Side-chain recognition between a minibinder and a terminase small subunit

Target, the terminase small subunit from Petrolisthes cinctipes: MADDDKQMERRAANRGWVTRTSNALADLVAKPDVTTLELEDAIEEFDRRLAALDDTQSAVVMRIVEPDKLETDIEDADRFRRQVRCHRVQASQKLADLLTKTGPPAGPAAHSDNSATDSVMSNII

Starting minibinder: SSLSSSEEEEEIEEEIEMLRAILKVLMKKMRKMIENGDADDEEIDLHMEVYNKFLEKYRKALKKQ

Computed backbone of the complex, before any changes:
Amino acid sequence: MADDDKQMERRAANRGWVTRTSNALADLVAKPDVTTLELEDAIEEFDRRLAALDDTQSAVVMRIVEPDKLETDIEDADRFRRQVRCHRVQASQKLADLLTKTGPPAGPAAHSDNSATDSVMSNII
Amino acid sequence: SSLSSSEEEEEIEEEIEMLRAILKVLMKKMRKMIENGDADDEEIDLHMEVYNKFLEKYRKALKKQ
Repeated sequence: MADDDKQMERRAANRGWVTRTSNALADLVAKPDVTTLELEDAIEEFDRRLAALDDTQSAVVMRIVEPDKLETDIEDADRFRRQVRCHRVQASQKLADLLTKTGPPAGPAAHSDNSATDSVMSNII
Repeated sequence: SSLSSSEEEEEIEEEIEMLRAILKVLMKKMRKMIENGDADDEEIDLHMEVYNKFLEKYRKALKKQ
């Protein structure tokens, strides 16, 4: 009983953080002079907050006893998650647009990238 | 007005990943119910019905790929 209330409070707090970071993404998308760095940082913060929410959602699901309430809670959580992701999708689209227009050209004469980190990551396994 | 096929595929992949995570948590929940001995066979069967509803949504999402 008290443990269930604590998990619900943690989820409510995480939903609040996800909402605030989603609204911050909407504000950045609306700015004509937003930078790629600003979008990347805000997307990363949203993703961190959403991961924390997902963890508390899992903890809440583990404690719900009644199957009908379990199904309803999962459906409600899915609806909230889809709702808050709309601005994340818009921010990703704007970031991609900015990178296409302002990134280095991919032509044969001026191609340069820093690929060492991806090679290291692919070799971890 | 038109969605690219890569944007549509990305949304389907997100749905699949979310449904996979839901199914993992529901299975973990049922394993814990069995381990703890807190639930009889009827309660476990009712939770399996919830699992199967989301499993069907997962199968439908896979067909969209």

Every structure and every shift in binding described here is predicted, not measured.

1. Together, p.Glu7His, p.Lys29Gln and p.Phe54Met are predicted to lower affinity sharply, so the starting sequence remains the working design. Binder Lys29 lies against target Met62 and Leu70 and hydrogen-bonds to the backbone of Ile64, while Phe54 covers target Ile74 and Glu7 only grazes target Gln93. The variant has no reliable pose, and no single change can be blamed.

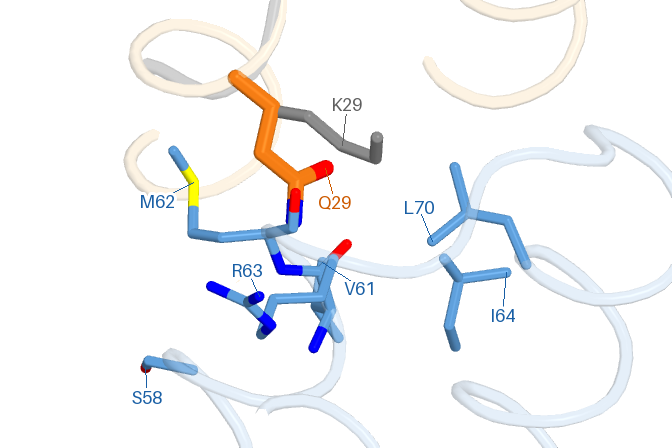
The p.Lys29Gln change overlaid on the earlier pose, with the old side chain gray, the new one orange, and target residues including Met62, Ile64 and Leu70 blue. Here and below, any dashes link polar atoms that lie close in one sampled model; a bond that most other predictions lack is treated as absent in the text.

2. With p.Val50Asp, modelled binding ends up far weaker. Valine rests against target Pro67 and Glu71, whereas aspartate yields no dependable pose. A carboxylate here probably both sacrifices nonpolar contact and repels Glu71.

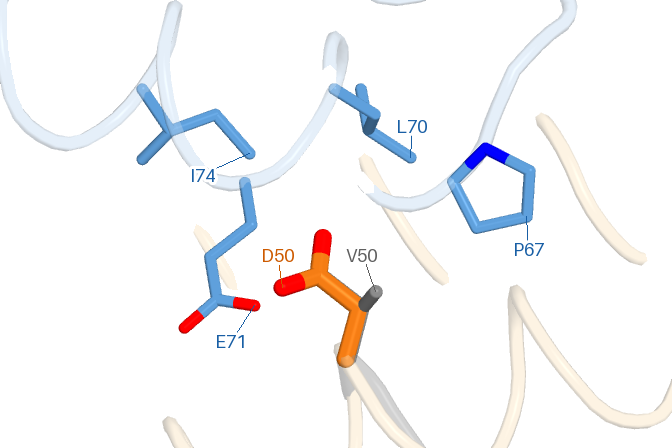
The p.Val50Asp change overlaid on the earlier pose, near target Pro67, Leu70, Glu71 and Ile74.

3. The p.Val25Thr variant registers as tighter in prediction and becomes the working design. In the binder's first helix, valine meets target Ser58, Val61 and Met62; threonine keeps only Val61 and Met62. It preserves the branched shape while trading a methyl for a hydroxyl, but the contacts do not explain the gain.

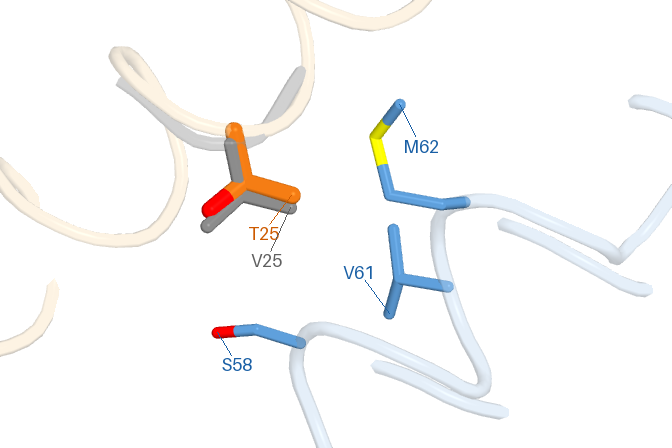
The p.Val25Thr change beside target Ser58, Val61 and Met62.

4. Against the working design, the variant with p.Ser5Pro, p.Glu15Gln and p.Lys64Leu wins on predicted affinity, and all three changes are kept. Positions 5 and 64 make no lasting target contact before or after, and position 15 gains only a glancing one with target Arg82. Elsewhere, binder Glu11 gains a salt bridge to target Arg85, and Thr25 now meets target Ser58. The benefit may therefore be indirect.

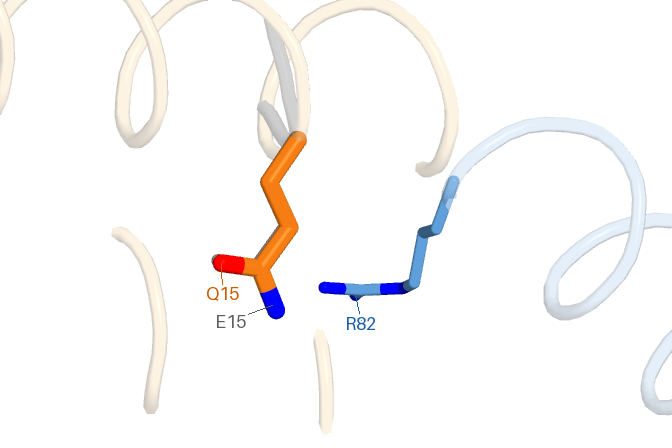
The p.Glu15Gln change near target Arg82, with the old binder overlaid on the new pose.

5. For p.Leu3Phe, p.Ser6Asn and p.Glu14Asp, the computed verdict is better binding, and all are carried forward. Where Leu3 has no stable partner, Phe3 reaches from a binder loop onto target Cys86 and Val89. Asn6 merely brushes target Gln93. Asp14 keeps glutamate's salt bridges to target Arg81 and Arg85 and adds Arg82, while binder Glu10 newly pairs with target Arg85 and Arg88. Both the aromatic contact and the wider charge network may contribute.

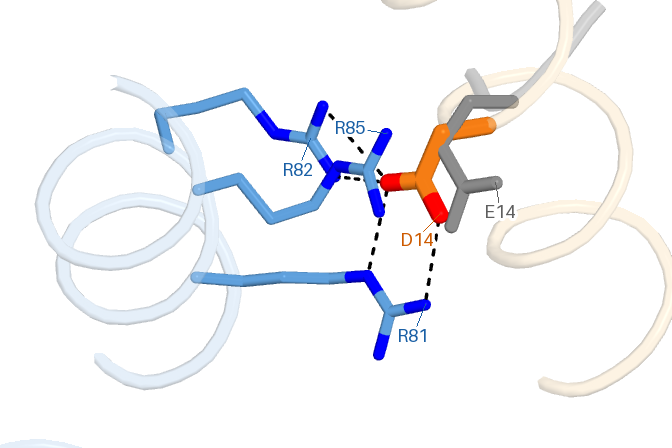
The p.Glu14Asp change among target Arg81, Arg82 and Arg85.

6. The combination of p.Glu8Ile, p.Glu11Leu and p.Val50Ile is expected to lower affinity and is set aside. Ile8 gives the binder new contact with target Thr117 and Val120, and Ile50 adds target Leu70. Leu11 keeps target Val89 but cannot form glutamate's salt bridges to Arg82 and Arg85. Binder Lys29 also loses hydrogen bonds to the target backbone. The added nonpolar contact apparently fails to repay these polar losses.

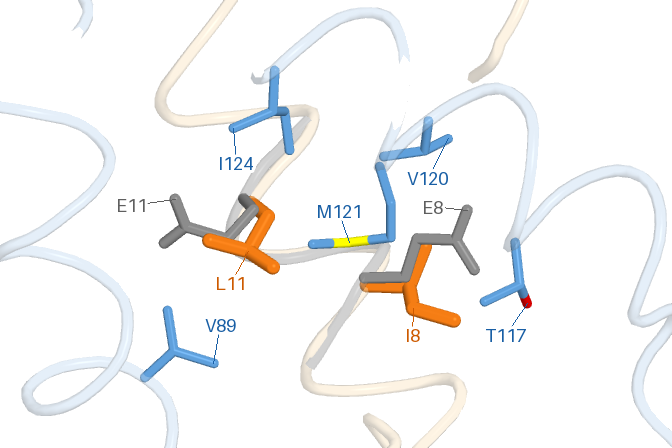
The p.Glu11Leu and p.Glu8Ile changes with target Val89, Thr117 and Val120, the old binder overlaid on the new pose.

7. With p.Asp14Gln, p.Ile22Tyr and p.Leu46Val, predicted binding comes out much worse. Gln14 offers a hydrogen bond to target Arg81 in place of salt bridges across the arginine cluster. Tyr22 retains target Ile74, reaches Val61 and hydrogen-bonds to Gln57, while Val46 stays on target Pro67. The missing charge is a plausible cause, although the bulkier tyrosine may also disturb the fit.

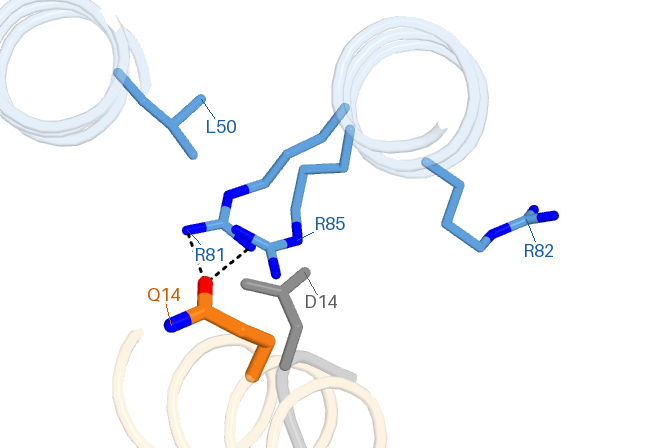
The p.Asp14Gln change with target Arg81, Arg82 and Arg85.

8. The variant carrying p.Glu7Leu, p.Glu10Phe and p.Thr25Ala is modelled as far looser than the working design. Leu7 and Phe10 both keep target Val89, but position 7 leaves target Gln93 and position 10 forfeits its salt bridges to target Arg85 and Arg88. The small Ala25 retains target Ser58 while losing Val61 and Met62. Lost charge pairing and thinner packing could each matter.

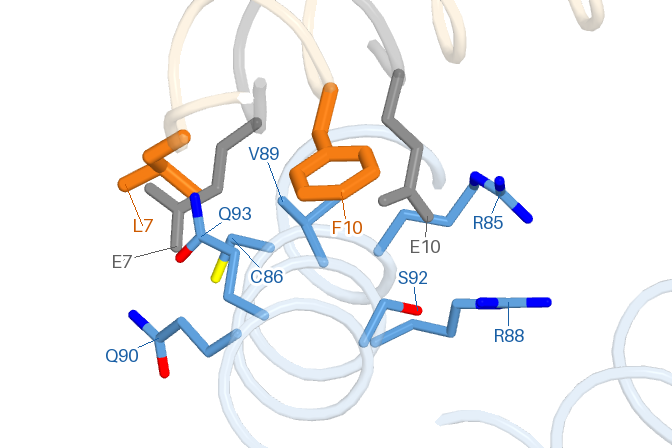
The p.Glu10Phe and p.Glu7Leu changes near target Arg85, Arg88, Val89 and Gln93.

9. Against the working design, p.Lys53His loses heavily on predicted affinity. Lysine, in the binder's second helix, forms a salt bridge with target Glu71. Histidine still touches Glu71 and hydrogen-bonds to target Glu75, but a shorter, mostly neutral side chain probably serves this acidic patch poorly. Farther away, binder Glu10 loses its hold on target Arg85, Arg88 and Val89.

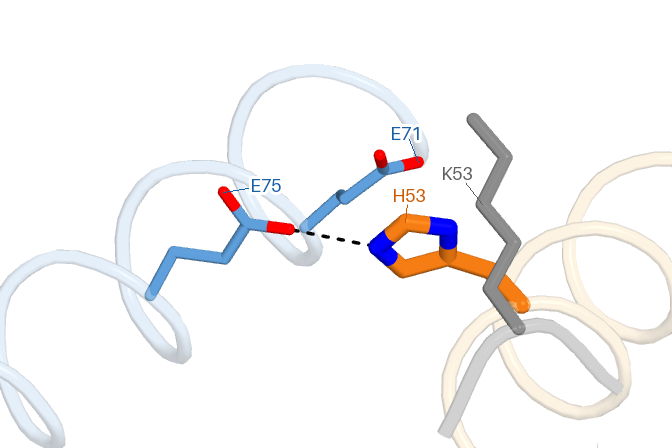
The p.Lys53His change beside target Glu71 and Glu75.

10. For p.Asp14Leu, p.Met18Ser and p.His47Asn, the computed result is much weaker binding. Leu14 lies against target Arg85 and Val89 without aspartate's salt bridges. Ser18 replaces methionine's packing against target Asp78 and Arg81 with a hydrogen bond to Asp78, and Asn47 leaves target Pro67 to skim Leu70. A new salt bridge from binder Glu17 to target Arg85 seems insufficient compensation.

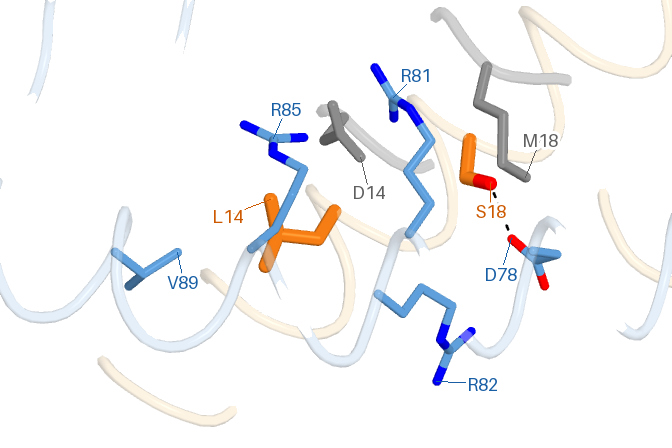
The p.Asp14Leu and p.Met18Ser changes with target Asp78, Arg81, Arg85 and Val89.

11. Jointly, p.Lys28Val, p.Val50Leu and p.Lys57Val are predicted to reduce affinity greatly. In the working design, Lys28 leans on target Met62, Val50 on target Pro67 and Glu71, and Lys57 pairs with target Glu75. Valine cannot supply that charge, and leucine may fit position 50 poorly, but without a trustworthy pose both explanations remain conjecture.

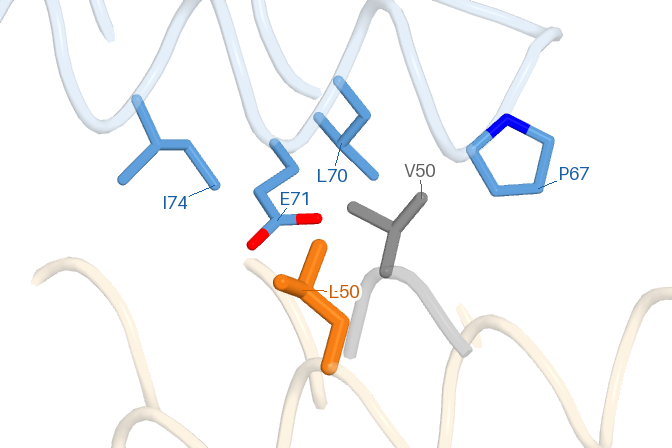
The p.Val50Leu change near target Pro67, Leu70, Glu71 and Ile74.

12. With p.Glu7Lys, p.Val50Glu and p.Lys53Leu, modelled binding ends up far poorer. No convincing pose emerges. The changes put an acid where Val50 meets target Glu71 and remove the lysine that pairs with that same residue. They also reverse the charge at binder position 7, which otherwise rests on target Val89 and Gln93, near the arginines. Electrostatic mismatch is a reasonable inference.

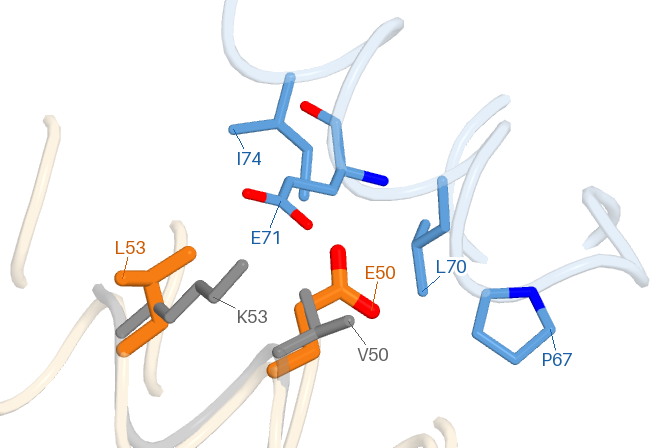
The p.Val50Glu and p.Lys53Leu changes overlaid on the earlier pose, near target Pro67 and Glu71.

13. The variant with p.Gln15Leu, p.Leu46Phe and p.Lys57Asp registers as much looser in prediction. It cannot be placed reliably on the target. Gln15 has only marginal contact with target Arg82 to lose, but Leu46 sits on target Pro67, where a ring could crowd. Asp57 may turn lysine's attraction to target Glu75 into repulsion.

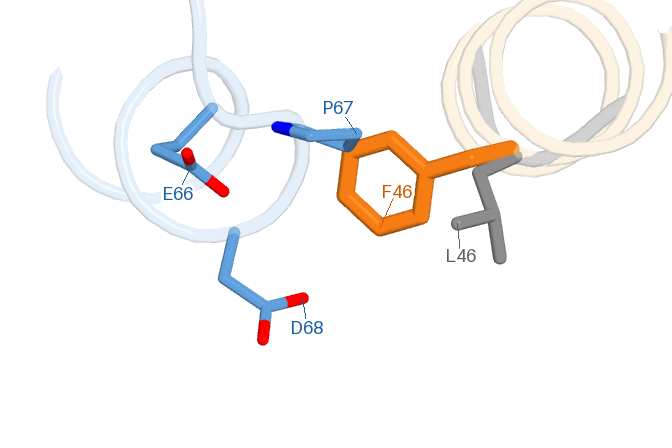
The p.Leu46Phe change overlaid on the earlier pose, beside target Glu66, Pro67 and Asp68.

14. Against the working design, p.Phe54Leu loses by a wide margin on computed affinity. The ring spans target Glu71, Ile74 and Glu75, whereas leucine reaches only Ile74. Binder Val50 also parts from target Pro67, and Lys29 loses target Leu70 and its hydrogen bond to the Met62 backbone. Hydrophobicity alone seems inadequate here; the broad ring may help seat the surrounding interface.

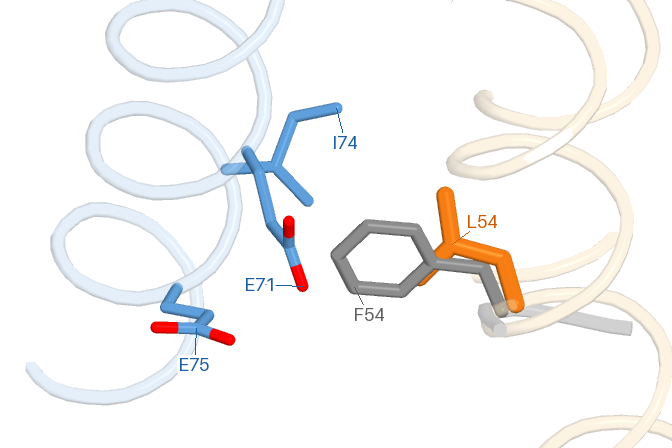
The p.Phe54Leu change against target Glu71, Ile74 and Glu75.

15. For p.Glu7His, p.Met18Ile and p.Ile22Asp, the prediction is far worse binding. His7 loses contact with target Val89 and Gln93, and Ile18 keeps target Asp78 but not Arg81. Asp22 still meets target Ile74, yet brings its negative charge close to Asp78. That repulsion may help explain why the pose shifts and binder Glu10 loses its salt bridges.

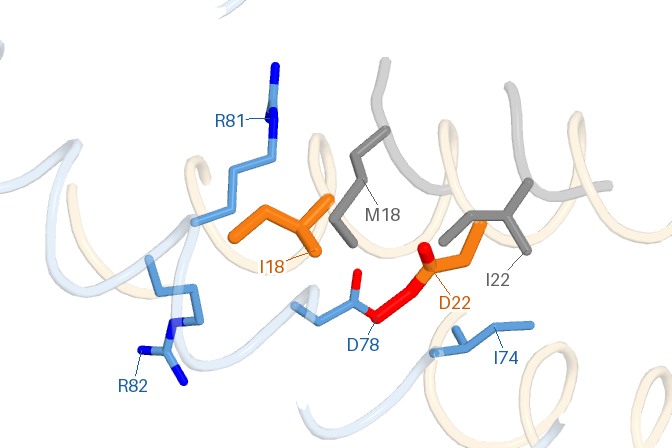
The p.Met18Ile and p.Ile22Asp changes with target Ile74, Asp78, Arg81 and Arg82.

16. Combined, p.Glu10Asn, p.Thr25Glu and p.Phe54Met are expected to lower affinity steeply. Asn10 lacks the charge that pairs with target Arg85 and Arg88, Glu25 brings a longer, charged chain to the site facing target Val61 and Met62, and Met54 removes the ring over target Ile74. No reliable pose results, and the individual effects cannot be separated.

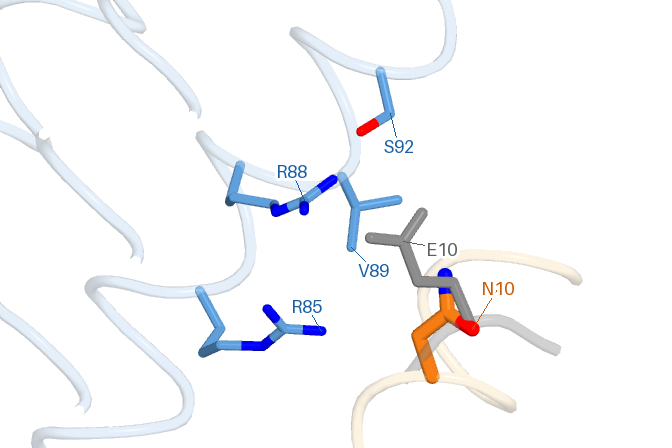
The p.Glu10Asn change near target Arg85, Arg88, Val89 and Ser92.

The best design overall is variant 5, predicted to bind far better than the start. It carries p.Leu3Phe, p.Ser5Pro, p.Ser6Asn, p.Glu14Asp, p.Glu15Gln, p.Val25Thr and p.Lys64Leu.

Final sequence: SSFSPNEEEEEIEDQIEMLRAILKTLMKKMRKMIENGDADDEEIDLHMEVYNKFLEKYRKALKLQ

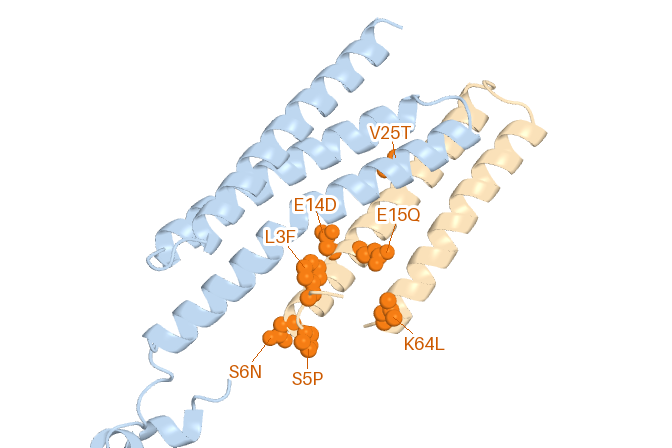
The whole final complex, with the target pale blue, the binder pale orange, and side chains that differ from the start as orange spheres.

The predictions favor a binder that complements two oppositely charged regions of this target. Acids at binder positions 10, 11 and 14 engage the cluster of target Arg81, Arg82, Arg85 and Arg88, while lysines at binder positions 53 and 57 pair with target Glu71 and Glu75.

They also favor packing of a particular shape: a broad aromatic ring at binder position 54, valine at 50 and threonine at 25. These choices and Lys53 have the clearest support, because each is tested alone. Completing the modelled interface, binder Phe3 covers target Cys86 and Val89, Met18 lies along target Asp78 and Arg81, Ile22 and Leu26 meet target Ile74, Leu46 and His47 rest on target Pro67, and Lys29 hydrogen-bonds to the target backbone around Met62.

The predictions disfavor an acid at binder position 50, histidine at 53 and leucine at 54. Less certainly, since those changes come in groups, they disfavor acids at 22, 25 or 57 and trading the salt bridges of the first helix for extra hydrophobic contact.